Engineer: What is the target, and where does the binder sit?

Analyst: The target is the addiction module toxin RelE from an unclassified member of the Theionarchaea; the sequence may be one domain of it. RelE toxins typically cut messenger RNA at the ribosome.

Target, RelE: MSYDLTFSALALKKLKKLDKRNALHILKKLEKIAHSPAHFLEPLRRINAYKVRAGDYRIIVECDHEQEILFVMTLGHRSAIYKEIQRFKI

The site combines a greasy patch (Phe7, Ala9, Leu10, Ile69, Phe71, Met73) with acidic residues (Asp4, Glu62, Asp64).

Engineer: And the starting binder?

Analyst: It is a nanobody, numbered sequentially along the chain shown.

Starting nanobody: EVKLVESGGGLVQPGGSLRLSCAASGSVSSLKAMGWYRQTPGKQRDLVADIGRLGGAVYGDSVKGRFTISRDNTKNTVYLQMNSLKPEDTAVYYCYGQLSILKFYWGQGTQVTVSS

Computed backbone of the complex, before any changes:
């Protein structure tokens, strides 16, 4: 049984703007992670969230182990996502 | 079934602040995320903010840096602190609760008007 995969409205918007090949690559990676999250998640320092690598893309997720939910907060190209990670002060 | 009730809307001057609340009741343990959209007449709905169960928050570009979403899971309530308000923030603000990728509950909306 895998975690429930959900997406923020922002993450869905960004995913729909990617070309089909990159979007499919990201979705395949997320599906794999949902089956076994502990092996793929890199903790972020200042927030209770994780970074996931999918080729040149980075995906920021919350992982709720109690409810078994993987919540995709945002995603983007590795060159652009760094500034967004630094600003997760909420 | 989940019921969402917004409060805290009103009239405020430019540069002012408001805090919106959205209380969820019913089968609330099934909600995976909550958030806010806004609707200006004649325009498409605009994402304001979305927050996961553990507090991970994202914002629309037009409100980033001015608005803060937060969530109190013990009260099943989401809040939107709106600072540095501008006339273009005038809209009906709708709370939503997400059960799944395709299934959402929506509140009835609360009017926010920013005018001098």
């Amino acid at each position: 049984m895998s975690y429930d995969l959900t997406f923020s409205a922002l993450a869905l918007k960004k995913l729909k703007k990617l070309d089909k090949r990159n979007a499919l690559h990201i979705l395949k990676k997320l599906e794999k992670i949902a089956h076994s999250p502990a092996h793929f998640l890199e903790p972020l320092r200042r927030i209770n969230a994780y970074k996931v690598r999918a080729g040149d893309y980075r995906i920021i997720v919350e992982c709720d182990h109690e409810q078994e939910i993987l919540f995709v907060m945002t995603l983007g190209h590795r060159s652009a996502i760094y500034k967004e990670i630094q600003r997760f002060k909420i | 079934e989940v019921k969402l009730v917004e409060s805290g809307g009103g009239l405020v001057q430019p540069g002012g602040s408001l805090r919106l609340s959205c209380a969820a009741s019913g089968s609330v343990s099934s909600l995976k995320a909550m958030g806010w959209y806004r609707q200006t007449p004649g325009k498409q709905r605009d994402l304001v903010a979305d927050i996961g169960r553990l507090g991970g928050a994202v914002y629309g570009d037009s409100v980033k840096g001015r608005f803060t979403i937060s969530r109190d899971n013990t009260k099943n309530t989401v809040y939107l602190q709106m600072n540095s308000l501008k006339p273009e923030d005038t809209a009906v603000y709708y709370c939503y609760g997400q059960l799944s990728i395709l299934k959402f509950y929506w509140g009835q909306g609360t009017q926010v008007t920013v005018s001098s």

In its modelled complex, CDR1 places Lys32 in a salt bridge with target Asp4. In CDR2, Arg53 pairs with target Asp64, and residues 53 to 56 hydrogen-bond to target Glu62 through their backbones. In CDR3, Ile101 rests against target Phe7. Structures and effects alike are computed, not measured: each effect comes from comparing how a structure prediction model scores the interfaces.

Engineer: The first mutant is K32I + G56E + Y59V, one replacement in CDR1 and two in CDR2. How does it compare with the starting design?

Analyst: It is predicted to be strongly deleterious, so the starting design remains the incumbent. Lys32 has its salt bridge with target Asp4, Gly56 its backbone bond to target Glu62, and Tyr59 only a slight contact with target Leu10. The mutant gets no trustworthy placement, so its new contacts can't be read. Isoleucine cannot replace the lysine's charge, and Glu56 would bring a negative charge towards acidic Glu62; either may contribute, but the replacements are not separated.

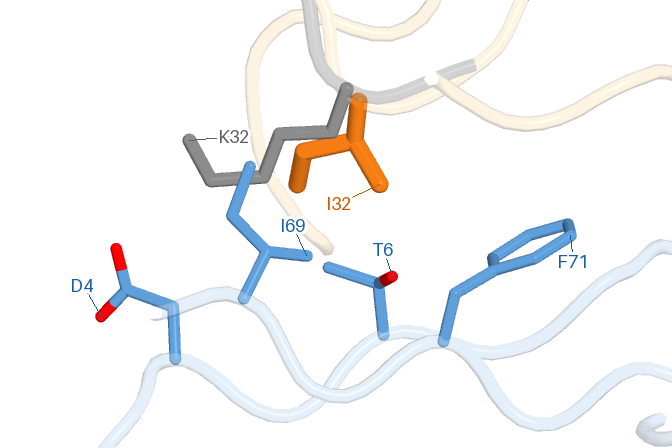
K32I, with the old side chain in gray, the new one in orange and target residues Asp4, Thr6, Ile69 and Phe71 in blue, laid onto the earlier design's pose. Dashes in these pictures mark polar contacts in a single prediction; the description keeps to bonds found in a majority of the models.

Engineer: Next is D50M + V58Y, both in CDR2. What happens?

Analyst: Predicted binding is much stronger, and this mutant becomes the incumbent. Asp50 touches target Ser8 and its side chain hydrogen-bonds to the backbone of Ala9; Met50 gives up that bond but keeps Ser8 and adds Phe71 and Met73. Val58 touches target Leu10 and Met73, whereas Tyr58 reaches Leu10, Thr74, Glu84, Arg87 and Phe88, with a hydrogen bond to Glu84. A likely reason is that both new side chains cover more of the target, though their shares of the gain are unknown.

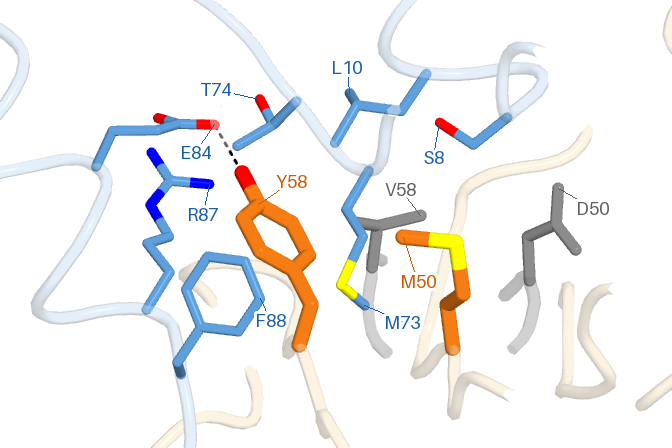
D50M and V58Y beside target residues Ser8, Leu10, Met73, Thr74, Glu84, Arg87 and Phe88.

Engineer: In CDR3, Q98N shortens a side chain but keeps its amide. What is the effect?

Analyst: It is expected to reduce affinity greatly, so the incumbent stays. The Gln98 side chain hydrogen-bonds to the backbone of target Phe7 and lies against Phe71. With Asn98 the model finds no dependable pose. Perhaps the shorter side chain cannot span the same distance, but there are no new contacts to confirm it.

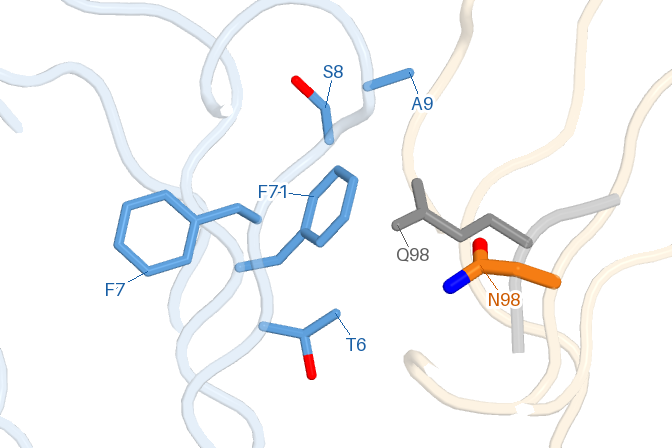
Q98N laid onto the earlier design's pose, near target residues Thr6, Phe7, Ser8, Ala9 and Phe71.

Engineer: S29Y + K32Y puts two tyrosines in CDR1. Does that help or hurt?

Analyst: The predicted effect is strongly negative, and the incumbent is kept. Residue 29 has no steady target contact as either serine or tyrosine. Tyr32 still touches target Ile69 and Phe71 but loses the lysine's salt bridge with Asp4. Losing that charge pair is a plausible cause, although the two replacements are only tested together.

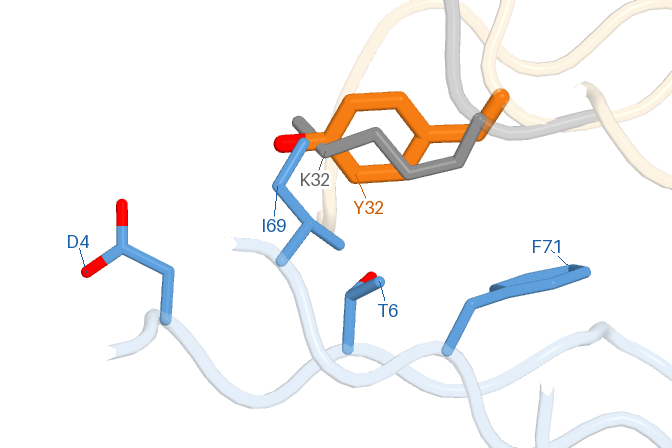
K32Y with target residues Asp4, Thr6, Ile69 and Phe71.

Engineer: What about L54I, a change of shape alone in CDR2?

Analyst: It is predicted to be neutral, so the incumbent doesn't change. Leu54 and Ile54 both touch target Asn48, Glu62 and Asp64 and both hydrogen-bond to Glu62 through the backbone; Ile54 adds a backbone bond to Asn48. The two side chains are equal in size and greasiness, which fits the similar result.

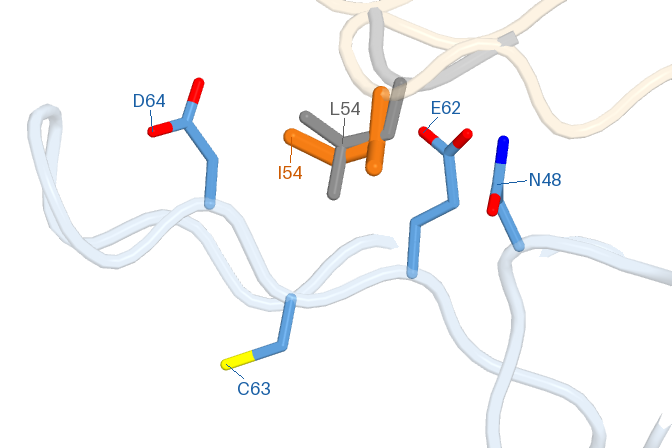
L54I with target residues Asn48, Glu62, Cys63 and Asp64.

Engineer: Then L54S + G56A + Y58I, three replacements in CDR2?

Analyst: Predicted binding is far weaker, and the incumbent holds. Ser54 loses contact with target Asp64 but gains a side-chain hydrogen bond to Glu62. Ala56 touches Met73, while the backbone bond from residue 56 to Glu62 disappears, as does the one from Gly55. Ile58 no longer touches Glu84 or Arg87. Isoleucine cannot make tyrosine's hydrogen bond to Glu84, a possible factor, but the blame can't be divided among the three.

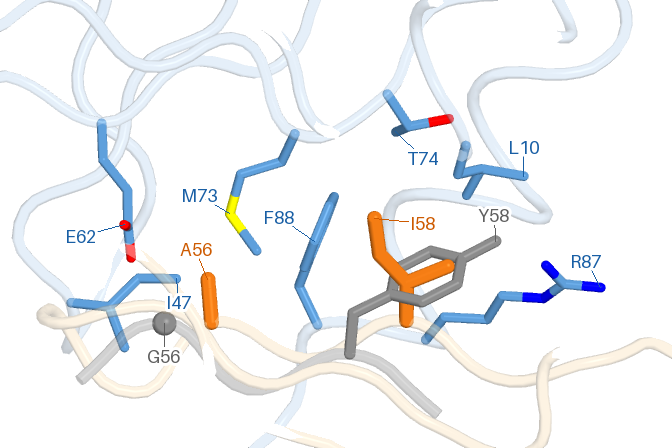
G56A and Y58I near target residues Leu10, Ile47, Glu62, Met73, Thr74, Arg87 and Phe88.

Engineer: K32S + Y59W changes CDR1 and the far end of CDR2. What is the verdict?

Analyst: It is predicted to be severely deleterious, so the incumbent remains. Lys32 pairs with target Asp4, and Tyr59 shares a backbone-to-backbone hydrogen bond with Arg87 while touching Lys89. The mutant has no reliable pose to compare. Uncharged serine cannot form the salt bridge, but tryptophan's part is unresolved here.

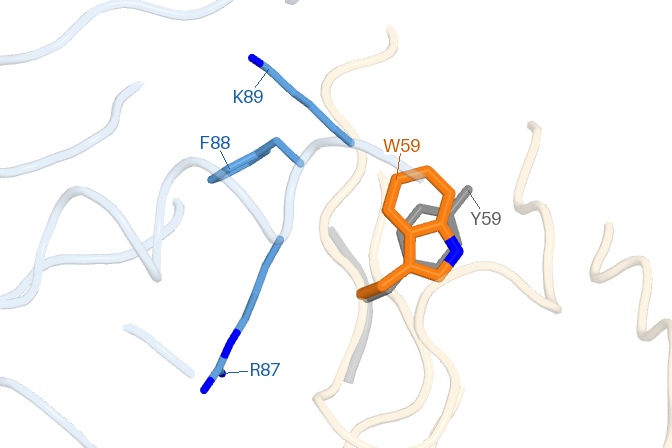
Y59W with target residues Arg87, Phe88 and Lys89.

Engineer: Position 54 again, now with L54N alone?

Analyst: Affinity is expected to fall sharply, and the incumbent stands. Leu54 touches target Asn48, Glu62 and Asp64; Asn54 ends up only grazing Asp4 and Glu68, because the whole binder is modelled in a different pose. Asparagine is far more polar than leucine, so the original pose may lose its greasy support.

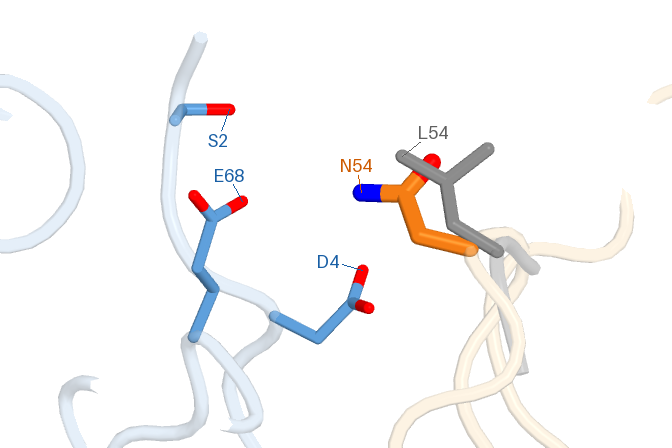
L54N in its new pose, with the old binder laid on and target residues Ser2, Asp4 and Glu68 shown.

Engineer: And M50W + R53Y, two aromatic replacements in CDR2?

Analyst: The predicted effect is heavily negative, leaving the incumbent in place. Trp50 keeps the methionine's contacts with target Ser8, Phe71 and Met73 and adds Phe88. Tyr53 keeps its backbone bond to Glu62 but loses the arginine's salt bridge with Asp64 and its contact with Ile69. Tyr58 also loses Thr74 and Glu84. The missing charge pair may matter, but Trp50's bulk could equally be at fault.

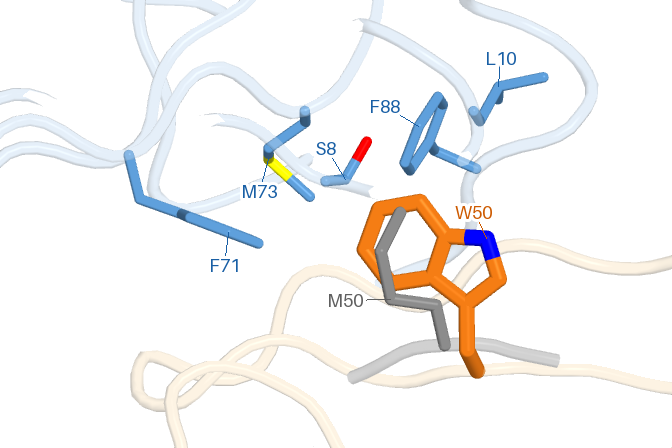
M50W among target residues Ser8, Leu10, Phe71, Met73 and Phe88.

Engineer: Y59W by itself?

Analyst: Predicted binding is weaker, so the incumbent is retained. Trp59 keeps the backbone pairing with target Arg87 and the contact with Lys89, and it touches Arg87 and Phe88 as well. Lys64 loses its contact with Arg87. The extra contacts at 59 don't explain a loss; tryptophan's size may cost something they don't show.

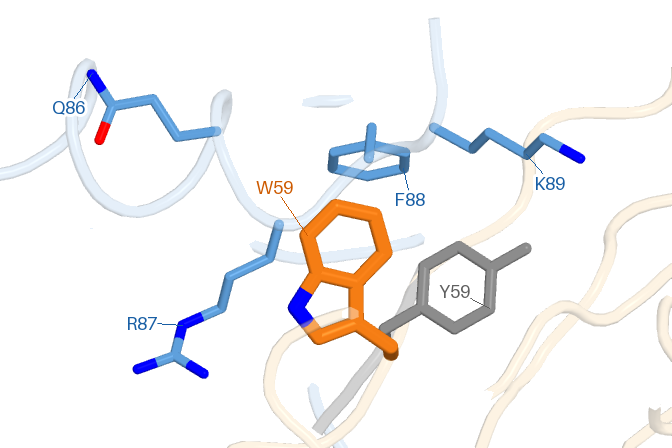
Y59W with target residues Gln86, Arg87, Phe88 and Lys89.

Engineer: V28I + L54I + I101T touches all three CDRs. How does it do?

Analyst: It is predicted to be beneficial and becomes the incumbent. Residue 28 has no steady target contact before or after. Ile54 behaves as it does alone, where it is neutral. Ile101 touches target Phe7 and Leu12; Thr101 keeps Leu12, and its side chain hydrogen-bonds to the backbone of Phe7. That polar bond is the likeliest source of the gain, but I101T is not tested alone.

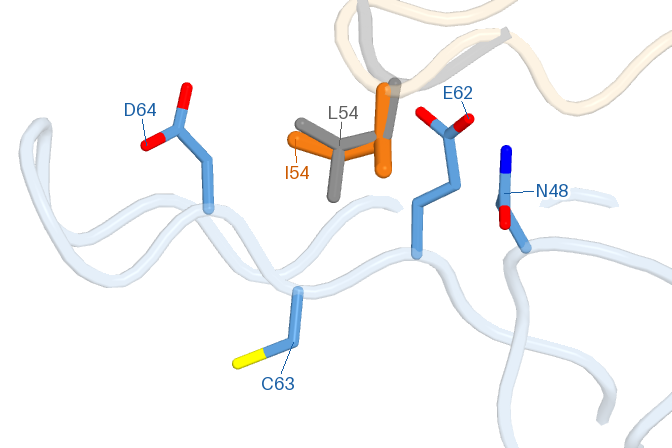
L54I with target residues Asn48, Glu62, Cys63 and Asp64.

Engineer: Y59N swaps an aromatic ring for a small polar group. Any effect?

Analyst: Essentially none is predicted, so the incumbent is unchanged. Asn59 keeps both the backbone pairing with target Arg87 and the contact with Lys89; only a backbone bond from Ile54 to Asn48 is lost. Since the pairing doesn't need the tyrosine ring, a neutral result is reasonable.

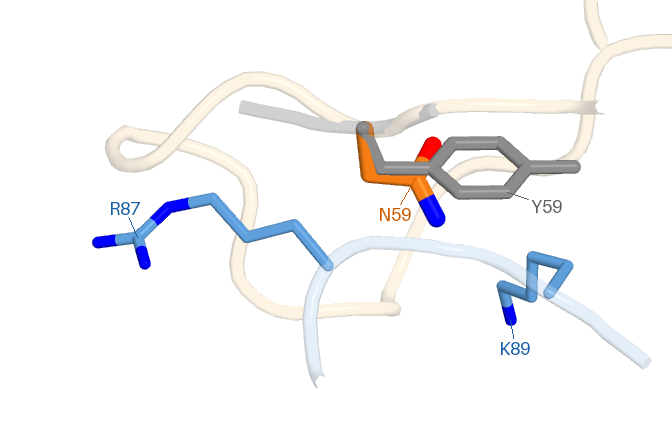
Y59N with target residues Arg87 and Lys89.

Engineer: What if tyrosine gives way to asparagine one position earlier, as Y58N?

Analyst: This is expected to reduce affinity severely, and the incumbent survives. Tyr58 touches target Leu10, Thr74, Glu84, Arg87 and Phe88 and hydrogen-bonds to Glu84 and Arg87. Asn58 keeps only Phe88. Nearby, Met50 loses Ser8 and Tyr59 loses its pairing with Arg87. Asparagine is probably too small to fill the tyrosine's place.

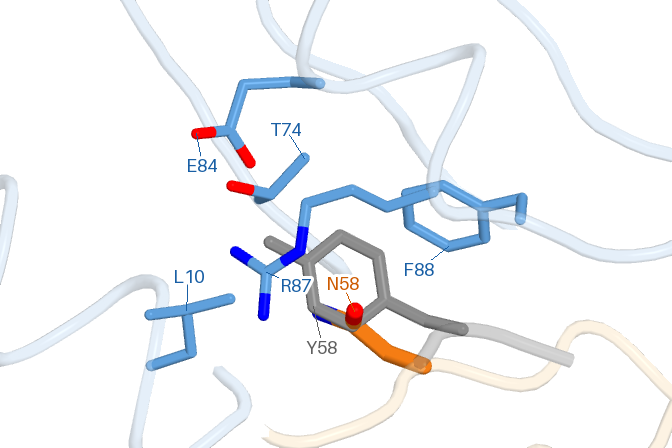
Y58N with target residues Leu10, Thr74, Glu84, Arg87 and Phe88.

Engineer: G56A adds one methyl group in CDR2. What does it do?

Analyst: The predicted effect is positive, and G56A enters the incumbent. Gly56 offers a backbone hydrogen bond to target Glu62. Ala56 keeps it and also touches Asn48, Glu62, Met73 and Phe88. As the only replacement, it earns the credit, and the likely reason is the added methyl's contact with the target.

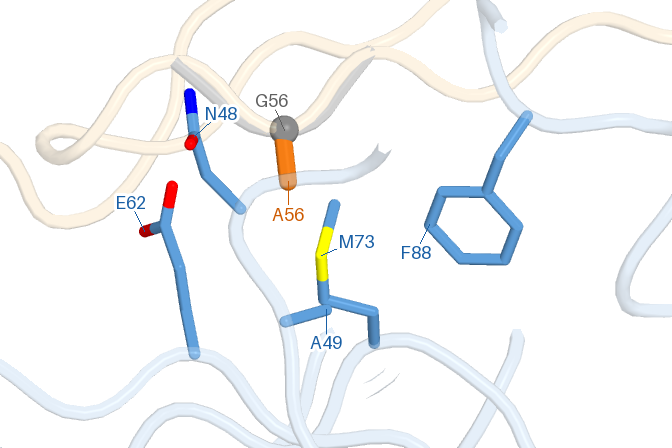
G56A with target residues Asn48, Ala49, Glu62, Met73 and Phe88.

Engineer: Would larger side chains do more, as in I54Q + A56Y?

Analyst: Predicted binding is much weaker, so the incumbent stays. Gln54 keeps the backbone bond to target Glu62 and gains a side-chain bond to Asp64. Tyr56 also keeps its backbone bond, but exchanges Asn48 and Phe88 for Ile90. Tyr58 loses Thr74 and Glu84. Tyr56's bulk may disturb its neighbour, though Gln54 could share the blame.

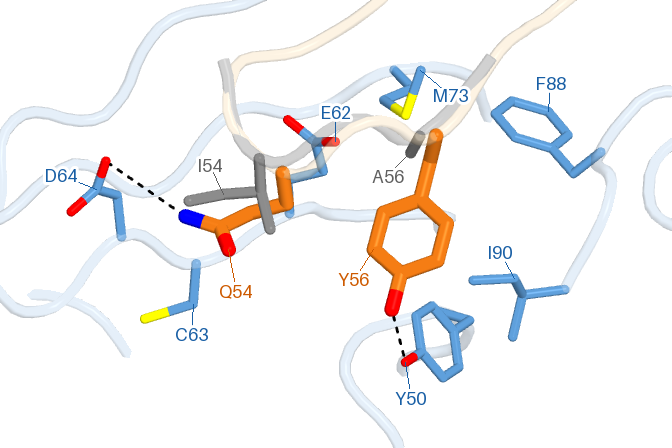
I54Q and A56Y near target residues Tyr50, Glu62, Cys63, Asp64, Met73, Phe88 and Ile90.

Engineer: R53T + G55A + Y58F is another CDR2 triple. Where does it land?

Analyst: It is predicted to be deleterious, and the incumbent is kept. Thr53 replaces the salt bridge to target Asp64 with a hydrogen bond and loses Ile69. Ala55 keeps its backbone bond to Glu62. Phe58 holds most of the tyrosine's contacts but loses Glu84. Phenylalanine lacks the hydroxyl needed for that hydrogen bond, a possible contributor alongside the lost arginine charge.

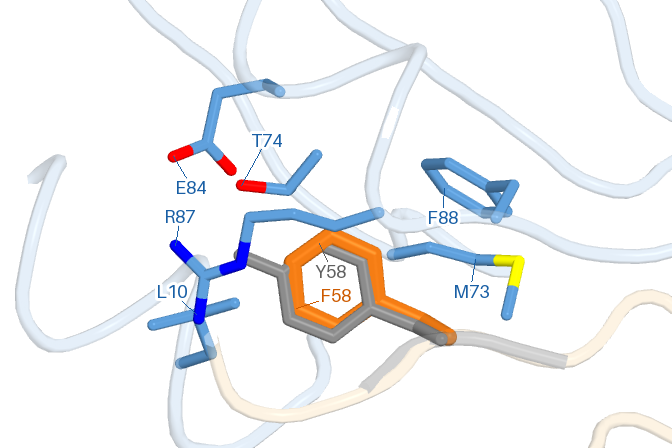
Y58F with target residues Leu10, Met73, Thr74, Glu84, Arg87 and Phe88.

Engineer: Does Y58N fare differently now that residue 56 is alanine?

Analyst: It is still expected to reduce affinity, though less drastically than before, so the incumbent remains. Asn58 again keeps only target Phe88 and loses the hydrogen bond to Glu84, while Arg53 loses packing against Asp64. The small side chain again seems unable to cover the tyrosine's surface; the contacts don't show why the penalty is milder.

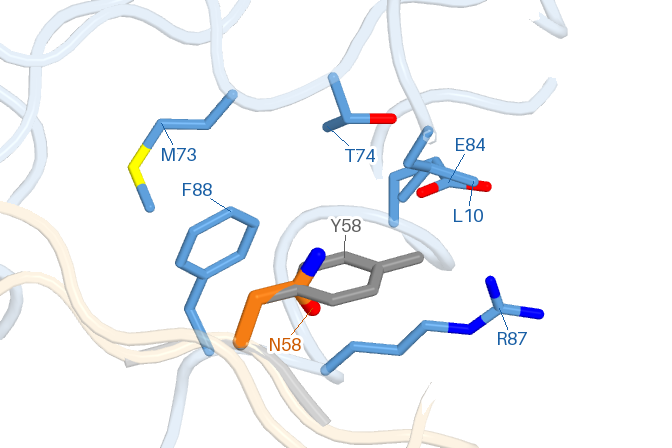
Y58N with target residues Leu10, Met73, Thr74, Glu84, Arg87 and Phe88.

Engineer: K32T + Y59P + T101I restores the starting residue at 101 and changes two others. What is predicted?

Analyst: Much weaker binding, with the incumbent unchanged. Thr32 keeps target Phe71 but loses the salt bridge with Asp4. Pro59 loses the backbone pairing with Arg87. Ile101 gives up its side-chain bond to the backbone of Phe7, though it touches Phe7 and Leu12. Proline has no backbone N-H to offer, which may hurt at 59, but three changes are mixed here.

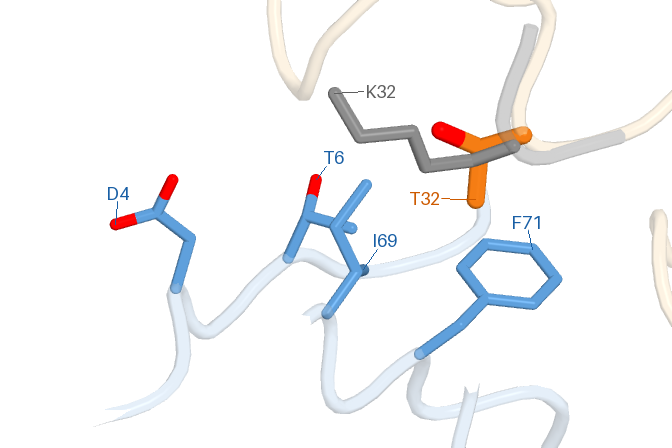
K32T with target residues Asp4, Thr6, Ile69 and Phe71.

Engineer: And Y58E + T101S?

Analyst: The predicted effect is strongly negative, so the incumbent stands. Ser101 keeps the side-chain hydrogen bond to the backbone of target Phe7. Glu58 keeps only Phe88 and sits near Glu84, a like charge. That repulsion is the likelier cause, although the pair is not separated.

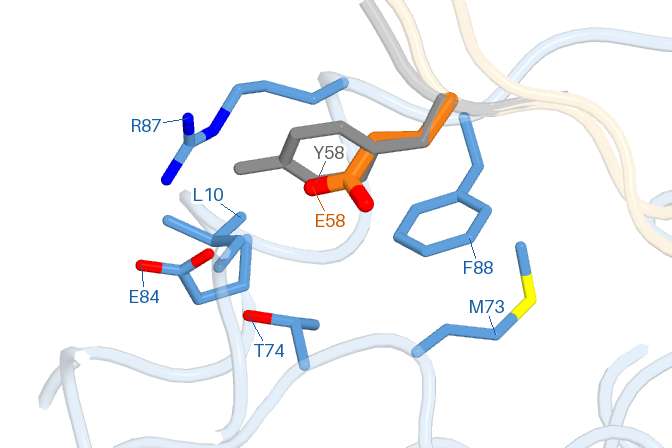
Y58E with target residues Leu10, Met73, Thr74, Glu84, Arg87 and Phe88.

Engineer: So which design is the overall best?

Analyst: The one that gains G56A, carrying V28I + D50M + L54I + G56A + V58Y + I101T relative to the start. Its predicted binding is much stronger than the starting design's, and its modelled interface is confident. Whether it really binds is unknown.

Final nanobody: EVKLVESGGGLVQPGGSLRLSCAASGSISSLKAMGWYRQTPGKQRDLVAMIGRIGAAYYGDSVKGRFTISRDNTKNTVYLQMNSLKPEDTAVYYCYGQLSTLKFYWGQGTQVTVSS

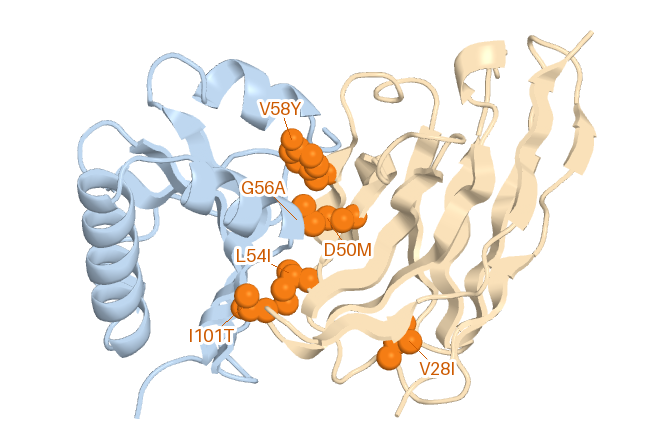
The whole final complex, with the target in pale blue, the binder in pale orange and the side chains that differ from the start as orange spheres.

Engineer: What does this target want from a binder?

Analyst: The predictions favor a large aromatic side chain with a hydroxyl at 58, where tyrosine spans target Leu10 to Phe88 and bonds to Glu84. Asparagine there is worse in both tests alone; isoleucine, phenylalanine and glutamate appear only in losing combinations.

At 56 they favor something small: alanine improves on glycine, while glutamate and tyrosine occur only in losing mutants. At 54, leucine and isoleucine are interchangeable, and asparagine is strongly disfavored. Methionine at 50 belongs to a winning pair, so its own value is unproven.

Positive charge at 32 and 53 suits target Asp4 and Asp64. Every mutant that removes either charge loses, but always alongside other replacements. In CDR3, Gln98 looks important, since shortening it is costly. Threonine at 101 is promising but not isolated.

At 59 the backbone pairing with Arg87 seems to matter more than the ring: asparagine is tolerated, and tryptophan is not favored. Above all, avoid putting negative charge beside Glu84, and don't judge a replacement by its number of contacts alone.